User: The target is a nuclear transport factor 2 family protein from Bacillaceae. What site does it offer this 63-residue minibinder?

Target sequence: MIKESFHTVLIKHLDLMQNKDIIPFLQTISEQEDISVIMPNGRLISGYKDVAEFNKDWFADIDWSLSYQIIKEECTDEMGYAVVEIEYKDVDQNGNPYNKIYYLTLIFKKNNEKWLLVHDQNTFT

Starting binder: MTREERVRELAEALTEKQAKKAAQYLLMSPPDGDEEIRELPAVYRLWGRLNAANSFRVRLWRD

Predicted structure:
């Protein structure tokens, strides 16, 4: 069994998102019903099925890109969190480029010696 | 032209790709958005109803 630190899994999760690598990305999120995402517009996506389906659809979109900078991270033996600054670039329905800068809060729990995402929250600056 | 007529005209003009990009833009925008995008949620919801779209991004806005 490979035991990865919280920091290693946090970086892996963010890099997989940036690279749109969906299959390993889904291995970093909880497959339980305790996974949730709050989008920048306030919409809640709850449960593995909906979170996975959302991310599959989102990662298949080639137009957007993002970069990240970890602002802070902390963990205990059982839980960890990070605050991350995101710059998101995409195009609208008319092909006009736009970008957003926002904070991403990620919360992970250790389950069976694996760090898995249980909450993703997006907050505008 | 009424707001409802304008919304329908815009919705009928969207391609599937445009509708998906509009849905993504709305998810990446504050709830109140600026005035220029106020009609976009209505256009997007109507498009989804007219086209029975199955994209998860479209379903998030269909109510």
């Amino acid at each position: 069994m490979i035991k990865e630190s919280f920091h290693t899994v946090l970086i892996k999760h963010l890099d997989l998102m940036q690279n749109k690598d969906i299959i390993p990305f889904l291995q970093t999120i909880s497959e339980q019903e305790d996974i949730s995402v709050i989008m920048p517009n306030g919409r809640l996506i709850s449960g593995y099925k909906d979170v996975a389906e959302f991310n599959k659809d989102w990662f298949a979109d080639i137009d957007w890109s993002l970069s990240y900078q970890i602002i802070k991270e902390e963990c205990t033996d059982e839980m960890g969190y990070a605050v991350v600054e995101i710059e998101y670039k995409d195009v609208d329905q008319n092909g006009n480029p736009y970008n957003k800068i926002y904070y991403l809060t990620l919360i992970f729990k250790k389950n069976n010696e694996k760090w898995l995402l249980v909450h993703d929250q997006n907050t505008f600056t | 032209m009424t707001r409802e007529e304008r919304v329908r005209e815009l919705a009928e003009a969207l391609t599937e790709k445009q509708a998906k990009k509009a849905a993504q833009y709305l998810l990446m925008s504050p709830p109140d958005g600026d005035e220029e995008i106020r009609e976009l949620p209505a256009v997007y919801r109507l498009w989804g109803r007219l086209n029975a779209a199955n994209s998860f991004r479209v379903r998030l806005w269909r109510d």

Model: The site spans helix, strands and loops. It combines nonpolar target residues, including Met39, Ile45, Phe54, Tyr88 and Tyr98, with acidic ones, including Asp50, Glu53, Asp61, Asp63 and Asp90. The binder meets it mainly through helices 2 and 4. All structures and outcomes here are predictions from a modeled, scored interface, not measurements. Each variant is compared with the baseline, the best binder so far.

User: What does Phe56Val/Arg57Asp do to the starting binder?

Model: Both positions are in helix 4. Phe56 rests against target Ile45, Asp50, Glu53 and Phe54, while Arg57 forms salt bridges with target Asp57 and Asp61. Predicted affinity rises sharply, and this variant becomes the baseline. Valine keeps those neighbors except Ile45, and the new aspartate meets target Phe54. Binder Leu27 also reaches Phe54, and binder Leu26 gains a backbone hydrogen bond to target Asn41. Smaller side chains may let the binder settle better despite the lost salt bridges, though neither mutation can be credited alone.

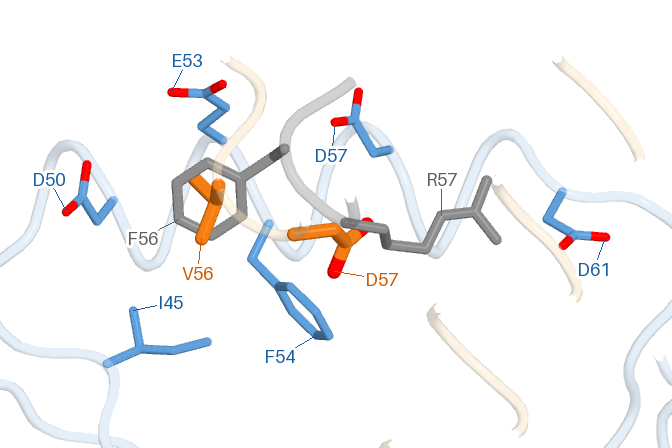
Phe56Val/Arg57Asp near target Phe54, Asp57 and Asp61, with old side chains gray, new ones orange and target residues blue. The close-ups each come from a single predicted structure, whose polar contacts are dashed; only those that persist from model to model count as bonds in the text.

User: How about Leu26Gly/Leu27Phe in helix 2?

Model: Both leucines hydrogen-bond through their backbones to target Asn41, and Leu27 touches target Met39 and Phe54. The variant scores far below the baseline. Gly26 loses its bond, and Phe27 exchanges target Phe54 for Arg43. Glycine may loosen the helix, or the ring may fit poorly.

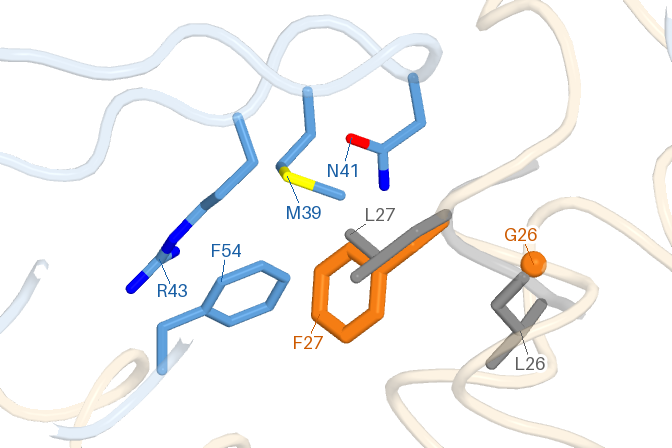
Leu26Gly/Leu27Phe beside target Met39, Asn41, Arg43 and Phe54.

User: And Lys17Tyr/Leu60Asp?

Model: Lys17 in helix 2 pairs with target Asp63. Leu60 in helix 4 lies against target Ile45, its backbone bonded to target Arg43. The change is computed to be strongly unfavorable, with no reliable pose. Removing a salt bridge and putting a charge against nonpolar surface could both contribute.

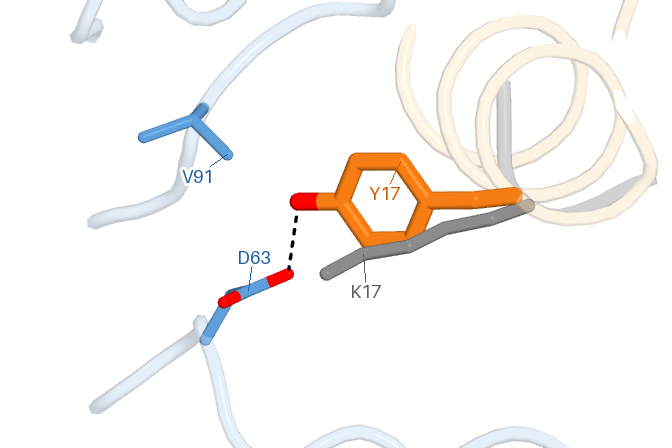
Lys17Tyr with target Asp63 and Val91.

User: What happens with Ser29Met/Val56Arg?

Model: Loop residue Ser29 only grazes target Asn41, Lys100 and Phe124, while Val56 contacts target Asp50, Glu53 and Phe54. Predicted affinity falls steeply, and the binder's placement is uncertain. Arginine complements the nearby acids in charge but may be too long for the space.

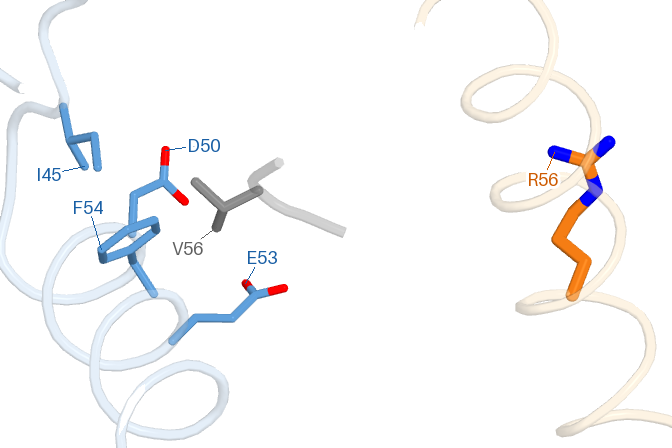
Val56Arg laid onto the baseline pose, near target Asp50, Glu53 and Phe54.

User: What about Leu14Ser/Val56Asn?

Model: Leu14, in a loop, touches target Gln93, and Val56 sits against the target helix carrying Phe54. This variant is far inferior by the score and has no dependable pose. Both mutations make a nonpolar contact polar, which plausibly costs packing.

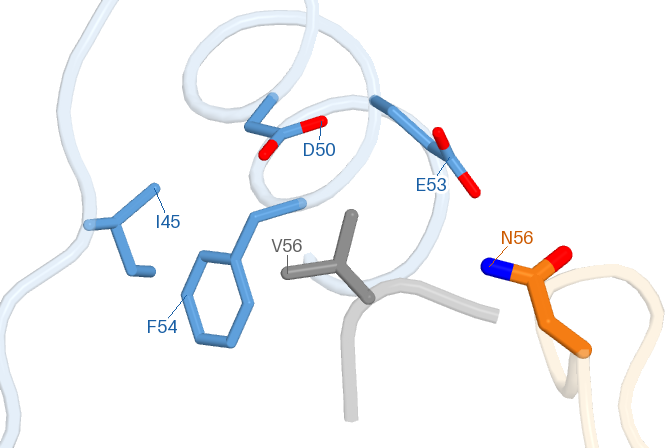
Val56Asn overlaid on the baseline pose, beside target Ile45 and Phe54.

User: How does Tyr25Leu/Ser29Asn fare?

Model: Tyr25 in helix 2 leans on target Asp92 and Tyr98, while Ser29 makes only glancing contact. The pair is predicted to be highly deleterious. No trustworthy arrangement emerges, so the missing aromatic ring is only a possible cause.

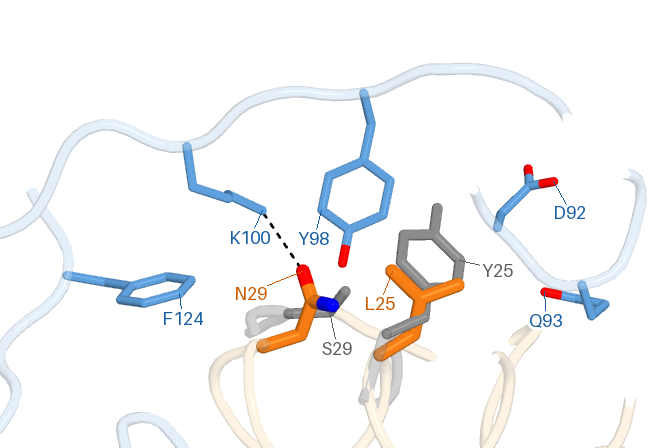
Tyr25Leu/Ser29Asn with target Asp92, Tyr98, Lys100 and Phe124.

User: And Gln18Met/Lys21Gly, both in helix 2?

Model: Gln18 brushes target Gln93, whereas Lys21 forms salt bridges with target Asp61, Asp63 and Asp90. Predicted affinity falls sharply, leaving the pose unresolved. Glycine removes the charge facing that acidic cluster and tends to destabilize helices, both likely costs.

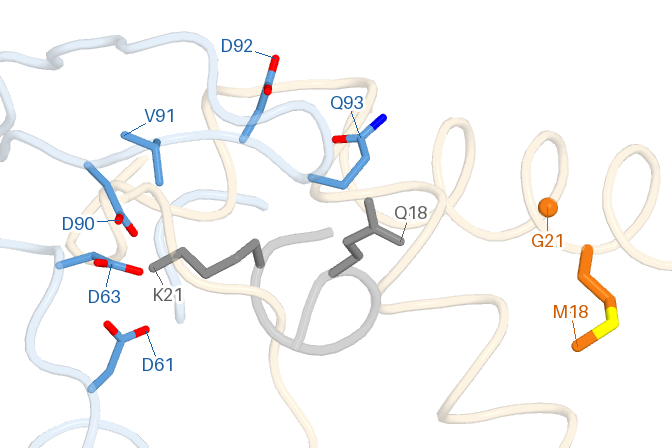
Gln18Met/Lys21Gly placed on the baseline pose, near target Asp61, Asp63, Asp90 and Gln93.

User: What does Lys21Arg/Glu36Gln give?

Model: Lys21 faces those aspartates, and Glu36 in helix 3 hydrogen-bonds to target Gln93 while sitting near the like-charged target Asp92. The variant scores far below the baseline. Arginine keeps the salt bridges, but Gln36 has no lasting contact, and binder Lys17 loses its bridge to target Asp63. Keeping the charge at position 21 is not enough here; arginine's bulk or the lost hydrogen bond may matter.

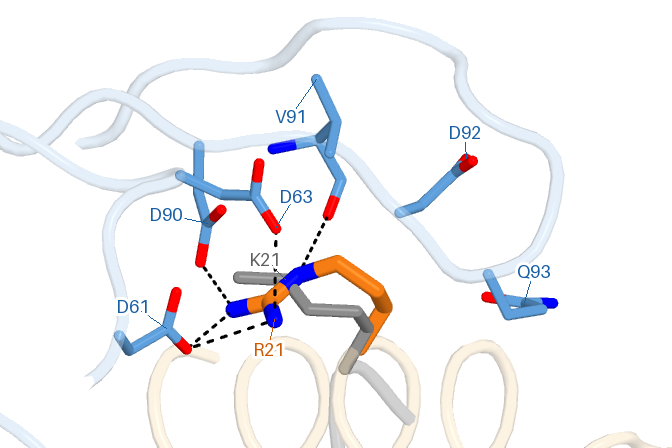
Lys21Arg among target Asp61, Asp63, Asp90 and Val91.

User: How about Leu27Phe/Leu60Val?

Model: Leu27 contacts target Met39 and Phe54, and Leu60 contacts target Ile45. The combination is computed to be very unfavorable, without a credible pose. Both replacements are hydrophobic, which suggests that this patch also selects for shape.

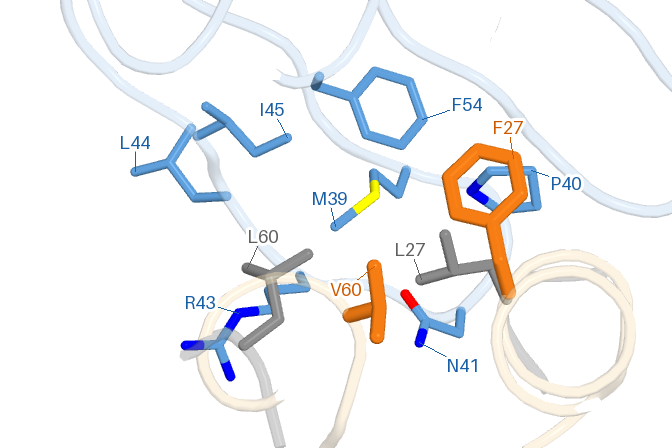
Leu27Phe/Leu60Val with target Met39, Ile45 and Phe54.

User: What about Ala22Val/Gln24Trp?

Model: In helix 2, Ala22 touches target Gln93 and Gln24 hydrogen-bonds to target Tyr88. Predicted affinity falls. Val22 keeps its contact, while Trp24 leaves Tyr88 for target Phe54, Asp57 and Trp58 and bonds to target Asp61. Binder Leu26 loses its bond to target Asn41, so the added packing may not repay the displaced hydrogen bonds.

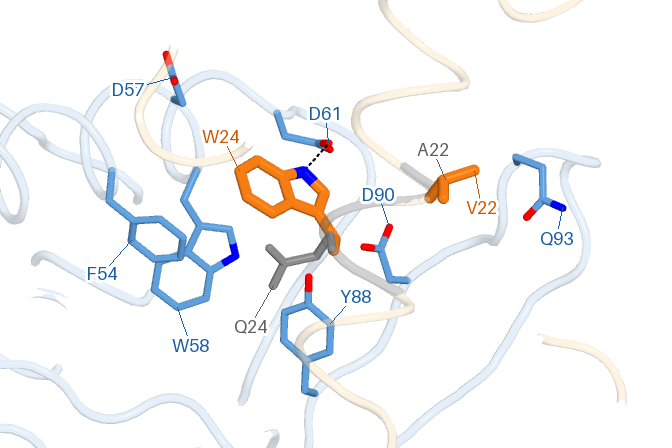
Ala22Val/Gln24Trp near target Phe54, Trp58, Tyr88 and Gln93.

User: And Leu26Thr/Glu36Asn?

Model: Leu26 bonds through its backbone to target Asn41, and Glu36 bonds to target Gln93. The result is far inferior by the score. Both bonds disappear, and binder Asp57 comes close to target Asp57, possibly adding repulsion.

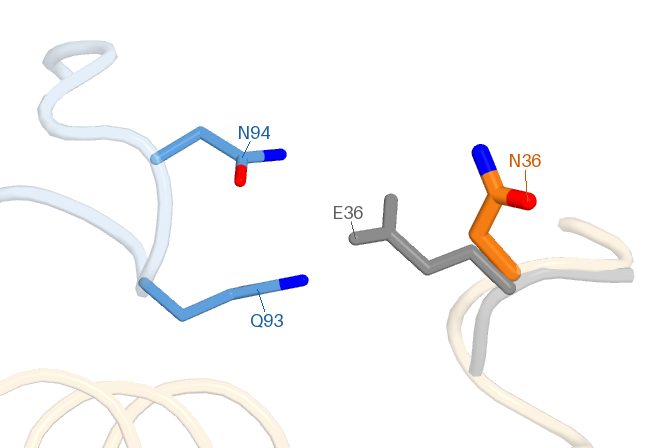
Glu36Asn beside target Gln93 and Asn94.

User: What happens with Gln18Phe/Asp57Leu?

Model: Gln18 scarcely reaches target Gln93, and binder Asp57 lies against target Phe54. The pair is predicted to be strongly deleterious, and no pose is convincing. The contacts do not explain this, since leucine would seem a natural neighbor for phenylalanine.

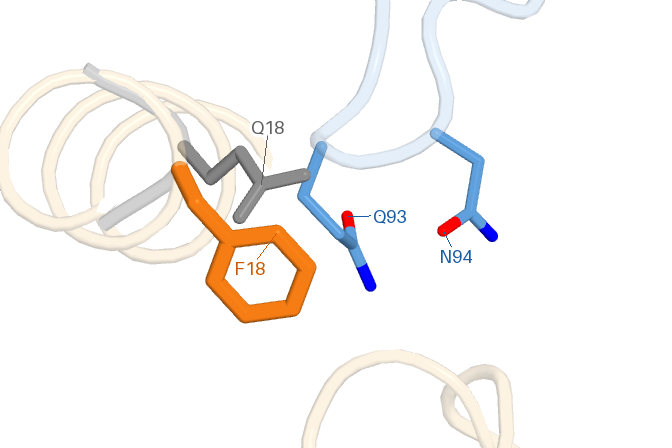
Gln18Phe with target Gln93 and Asn94.

User: How does Ser29Ile/Glu36Ser compare?

Model: Ser29 skims target Lys100 and Phe124, while Glu36 has its bond to target Gln93. The variant scores far below the baseline and cannot be placed reliably. Isoleucine might crowd the loop, and serine may be too short to keep the bond.

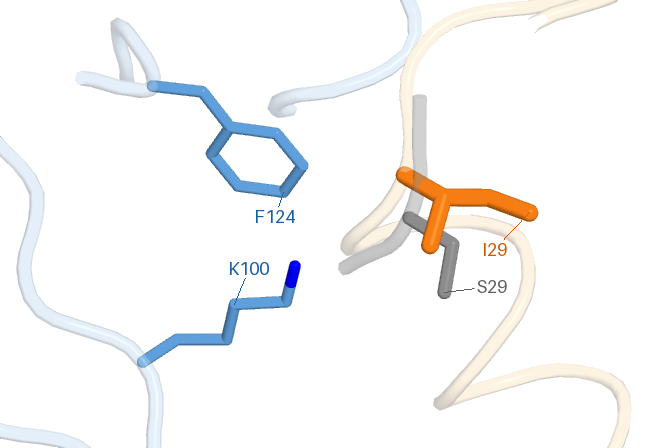
Ser29Ile near target Lys100 and Phe124.

User: What about Leu14Val/Met28Gly?

Model: Leu14 touches target Gln93. Met28 in helix 2 nestles among target Pro40, Tyr88, Tyr98, Lys100 and Tyr102. Predicted affinity falls greatly, with no settled pose. Glycine probably leaves that tyrosine-rich pocket empty, although the valine's share is unknown.

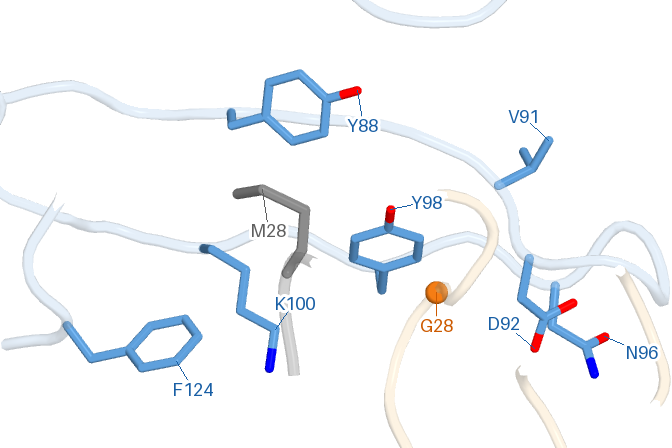
Met28Gly laid onto the baseline pose, among target Tyr88, Tyr98 and Lys100.

User: And Pro41Arg/Trp61Phe?

Model: Pro41 in helix 3 has no persistent target contact, and Trp61 in helix 4 rests on target Arg43. The variant is superior by the score and becomes the baseline. Arg41 likewise makes no stable contact, and Phe61 only grazes target Asn41. Binder Lys21 gains contact with target Gln93, while the hydrogen bonds from binder Leu26 and Glu36 vanish, so neither bond appears essential. The contacts do not explain the gain, though replacing proline could steady helix 3.

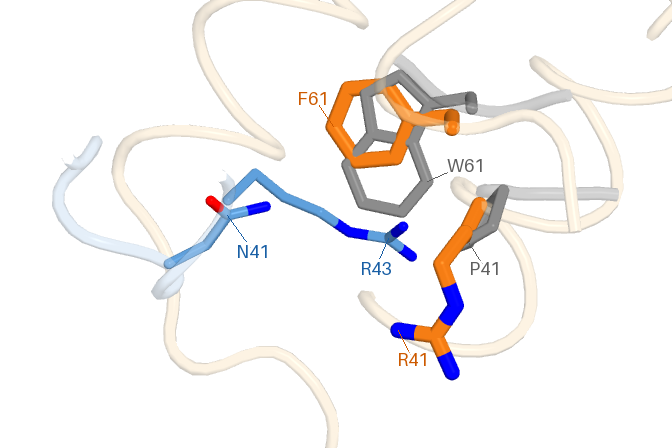
Pro41Arg/Trp61Phe with target Asn41 and Arg43.

User: What does Tyr25Leu/Leu60Ala do to this baseline?

Model: Tyr25 contacts target Asp92 and Tyr98, and Leu60 contacts target Ile45 and Arg43. The change is computed to be highly unfavorable. Leu25 retains only Tyr98, and Ala60 keeps the backbone bond to Arg43 but loses Ile45. Binder Gln24 also leaves target Tyr88. Reduced packing from both helices is a likely cause.

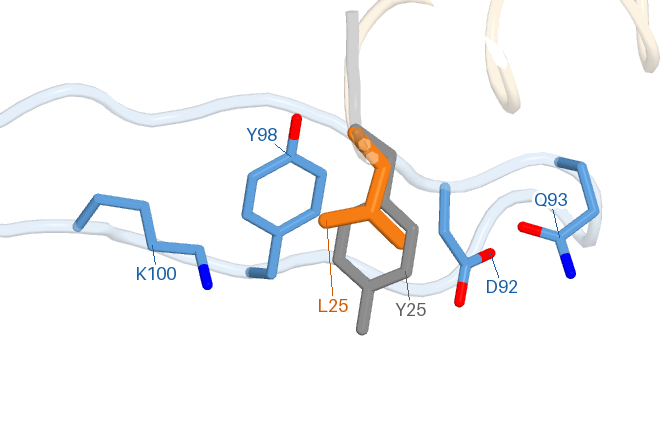
Tyr25Leu beside target Asp92 and Tyr98.

User: How about Gln24Met/Asp63Trp?

Model: Gln24 both touches and hydrogen-bonds to target Tyr88, while the binder's terminal Asp63 hardly meets target Arg43. The variant scores below the baseline. Met24 contacts target Phe54, Trp58 and Tyr88 without the bond, and Trp63 stays peripheral. Binder Val56 and Leu60 lose some packing. As with tryptophan at position 24, extra nonpolar contact may not make up for glutamine's bond.

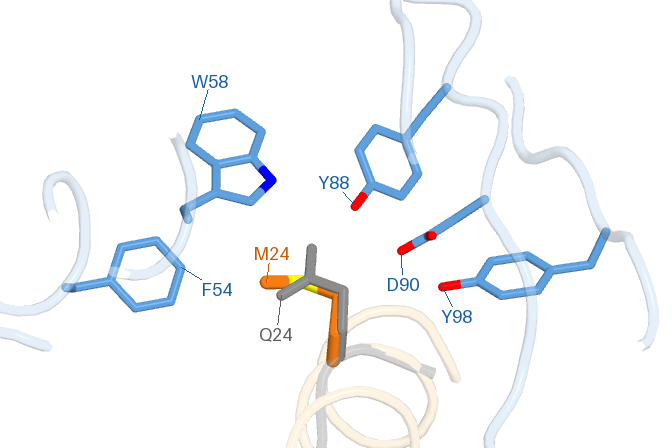
Gln24Met among target Phe54, Trp58 and Tyr88.

User: And Ser29Asn/Ser55Gly?

Model: Both loop serines make faint contacts, Ser29 around target Lys100 and Ser55 with target Glu53. Predicted affinity falls steeply. Asn29 gains a hydrogen bond to Lys100, but Gly55 has no lasting contact, and binder Val56 loses target Asp50 and Glu53. A more flexible loop may unsettle the start of helix 4.

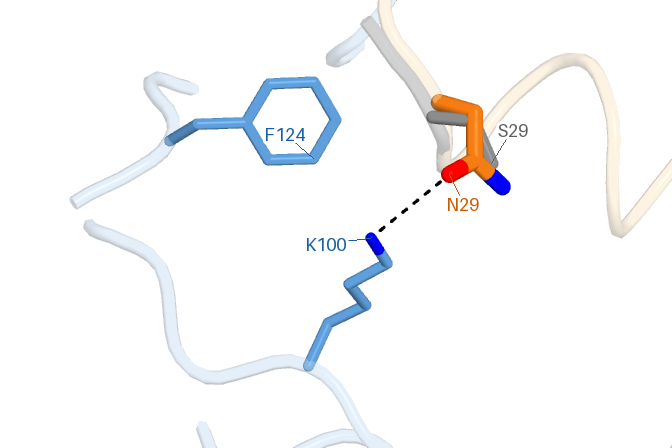
Ser29Asn with target Lys100 and Phe124.

User: What happens with Leu27Lys/Val56Ile?

Model: Leu27 lies against target Met39 and Phe54, and Val56 against target Ile45, Asp50, Glu53 and Phe54. The pair is predicted to be severely deleterious, with an uncertain pose. Burying lysine in a nonpolar patch is probably costly, and isoleucine may add crowding.

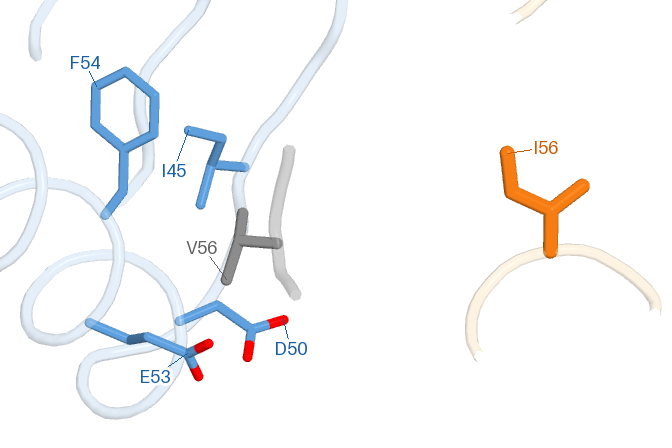
Val56Ile overlaid on the baseline pose, near target Ile45, Asp50, Glu53 and Phe54.

User: Which design ranks highest overall?

Model: The binder carrying Pro41Arg/Phe56Val/Arg57Asp/Trp61Phe, which scores far above the start and has a confidently predicted interface.

Its sequence: MTREERVRELAEALTEKQAKKAAQYLLMSPPDGDEEIRELRAVYRLWGRLNAANSVDVRLFRD

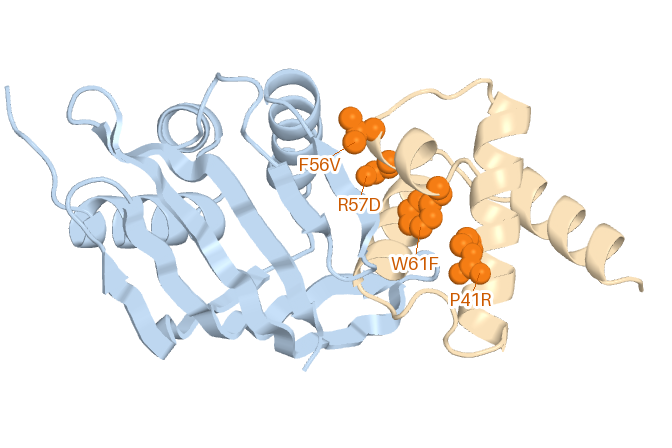
The whole final complex, with the target pale blue, the binder pale orange and side chains that differ from the start as orange spheres.

User: What does this target want from a binder?

Model: Since all mutations come in pairs, preferences at single positions are inferences. On binder helix 2, the predictions favor lysine at 21 facing target Asp61, Asp63 and Asp90, and glutamine at 24 bonding to target Tyr88. Beside these polar anchors, they favor tyrosine at 25 against target Tyr98, leucine at 27 against target Met39 and Phe54 with its backbone bonded to target Asn41, and methionine at 28 in the tyrosine-rich pocket.

On helix 4, they favor compact valine at 56 together with aspartate at 57, and leucine at 60 covering target Ile45. Binder Arg41 and Phe61 are favored as a pair despite little direct contact.

The predictions disfavor variants that introduce glycine, shorten the packing side chains, or put polar or charged groups at binder positions 27, 56 and 60. Every variant replacing binder Ser29 or Glu36 also scores far lower. A new contact or a more positive charge does not by itself raise predicted affinity, even at this acidic site: the side chains also appear to need the right size and shape.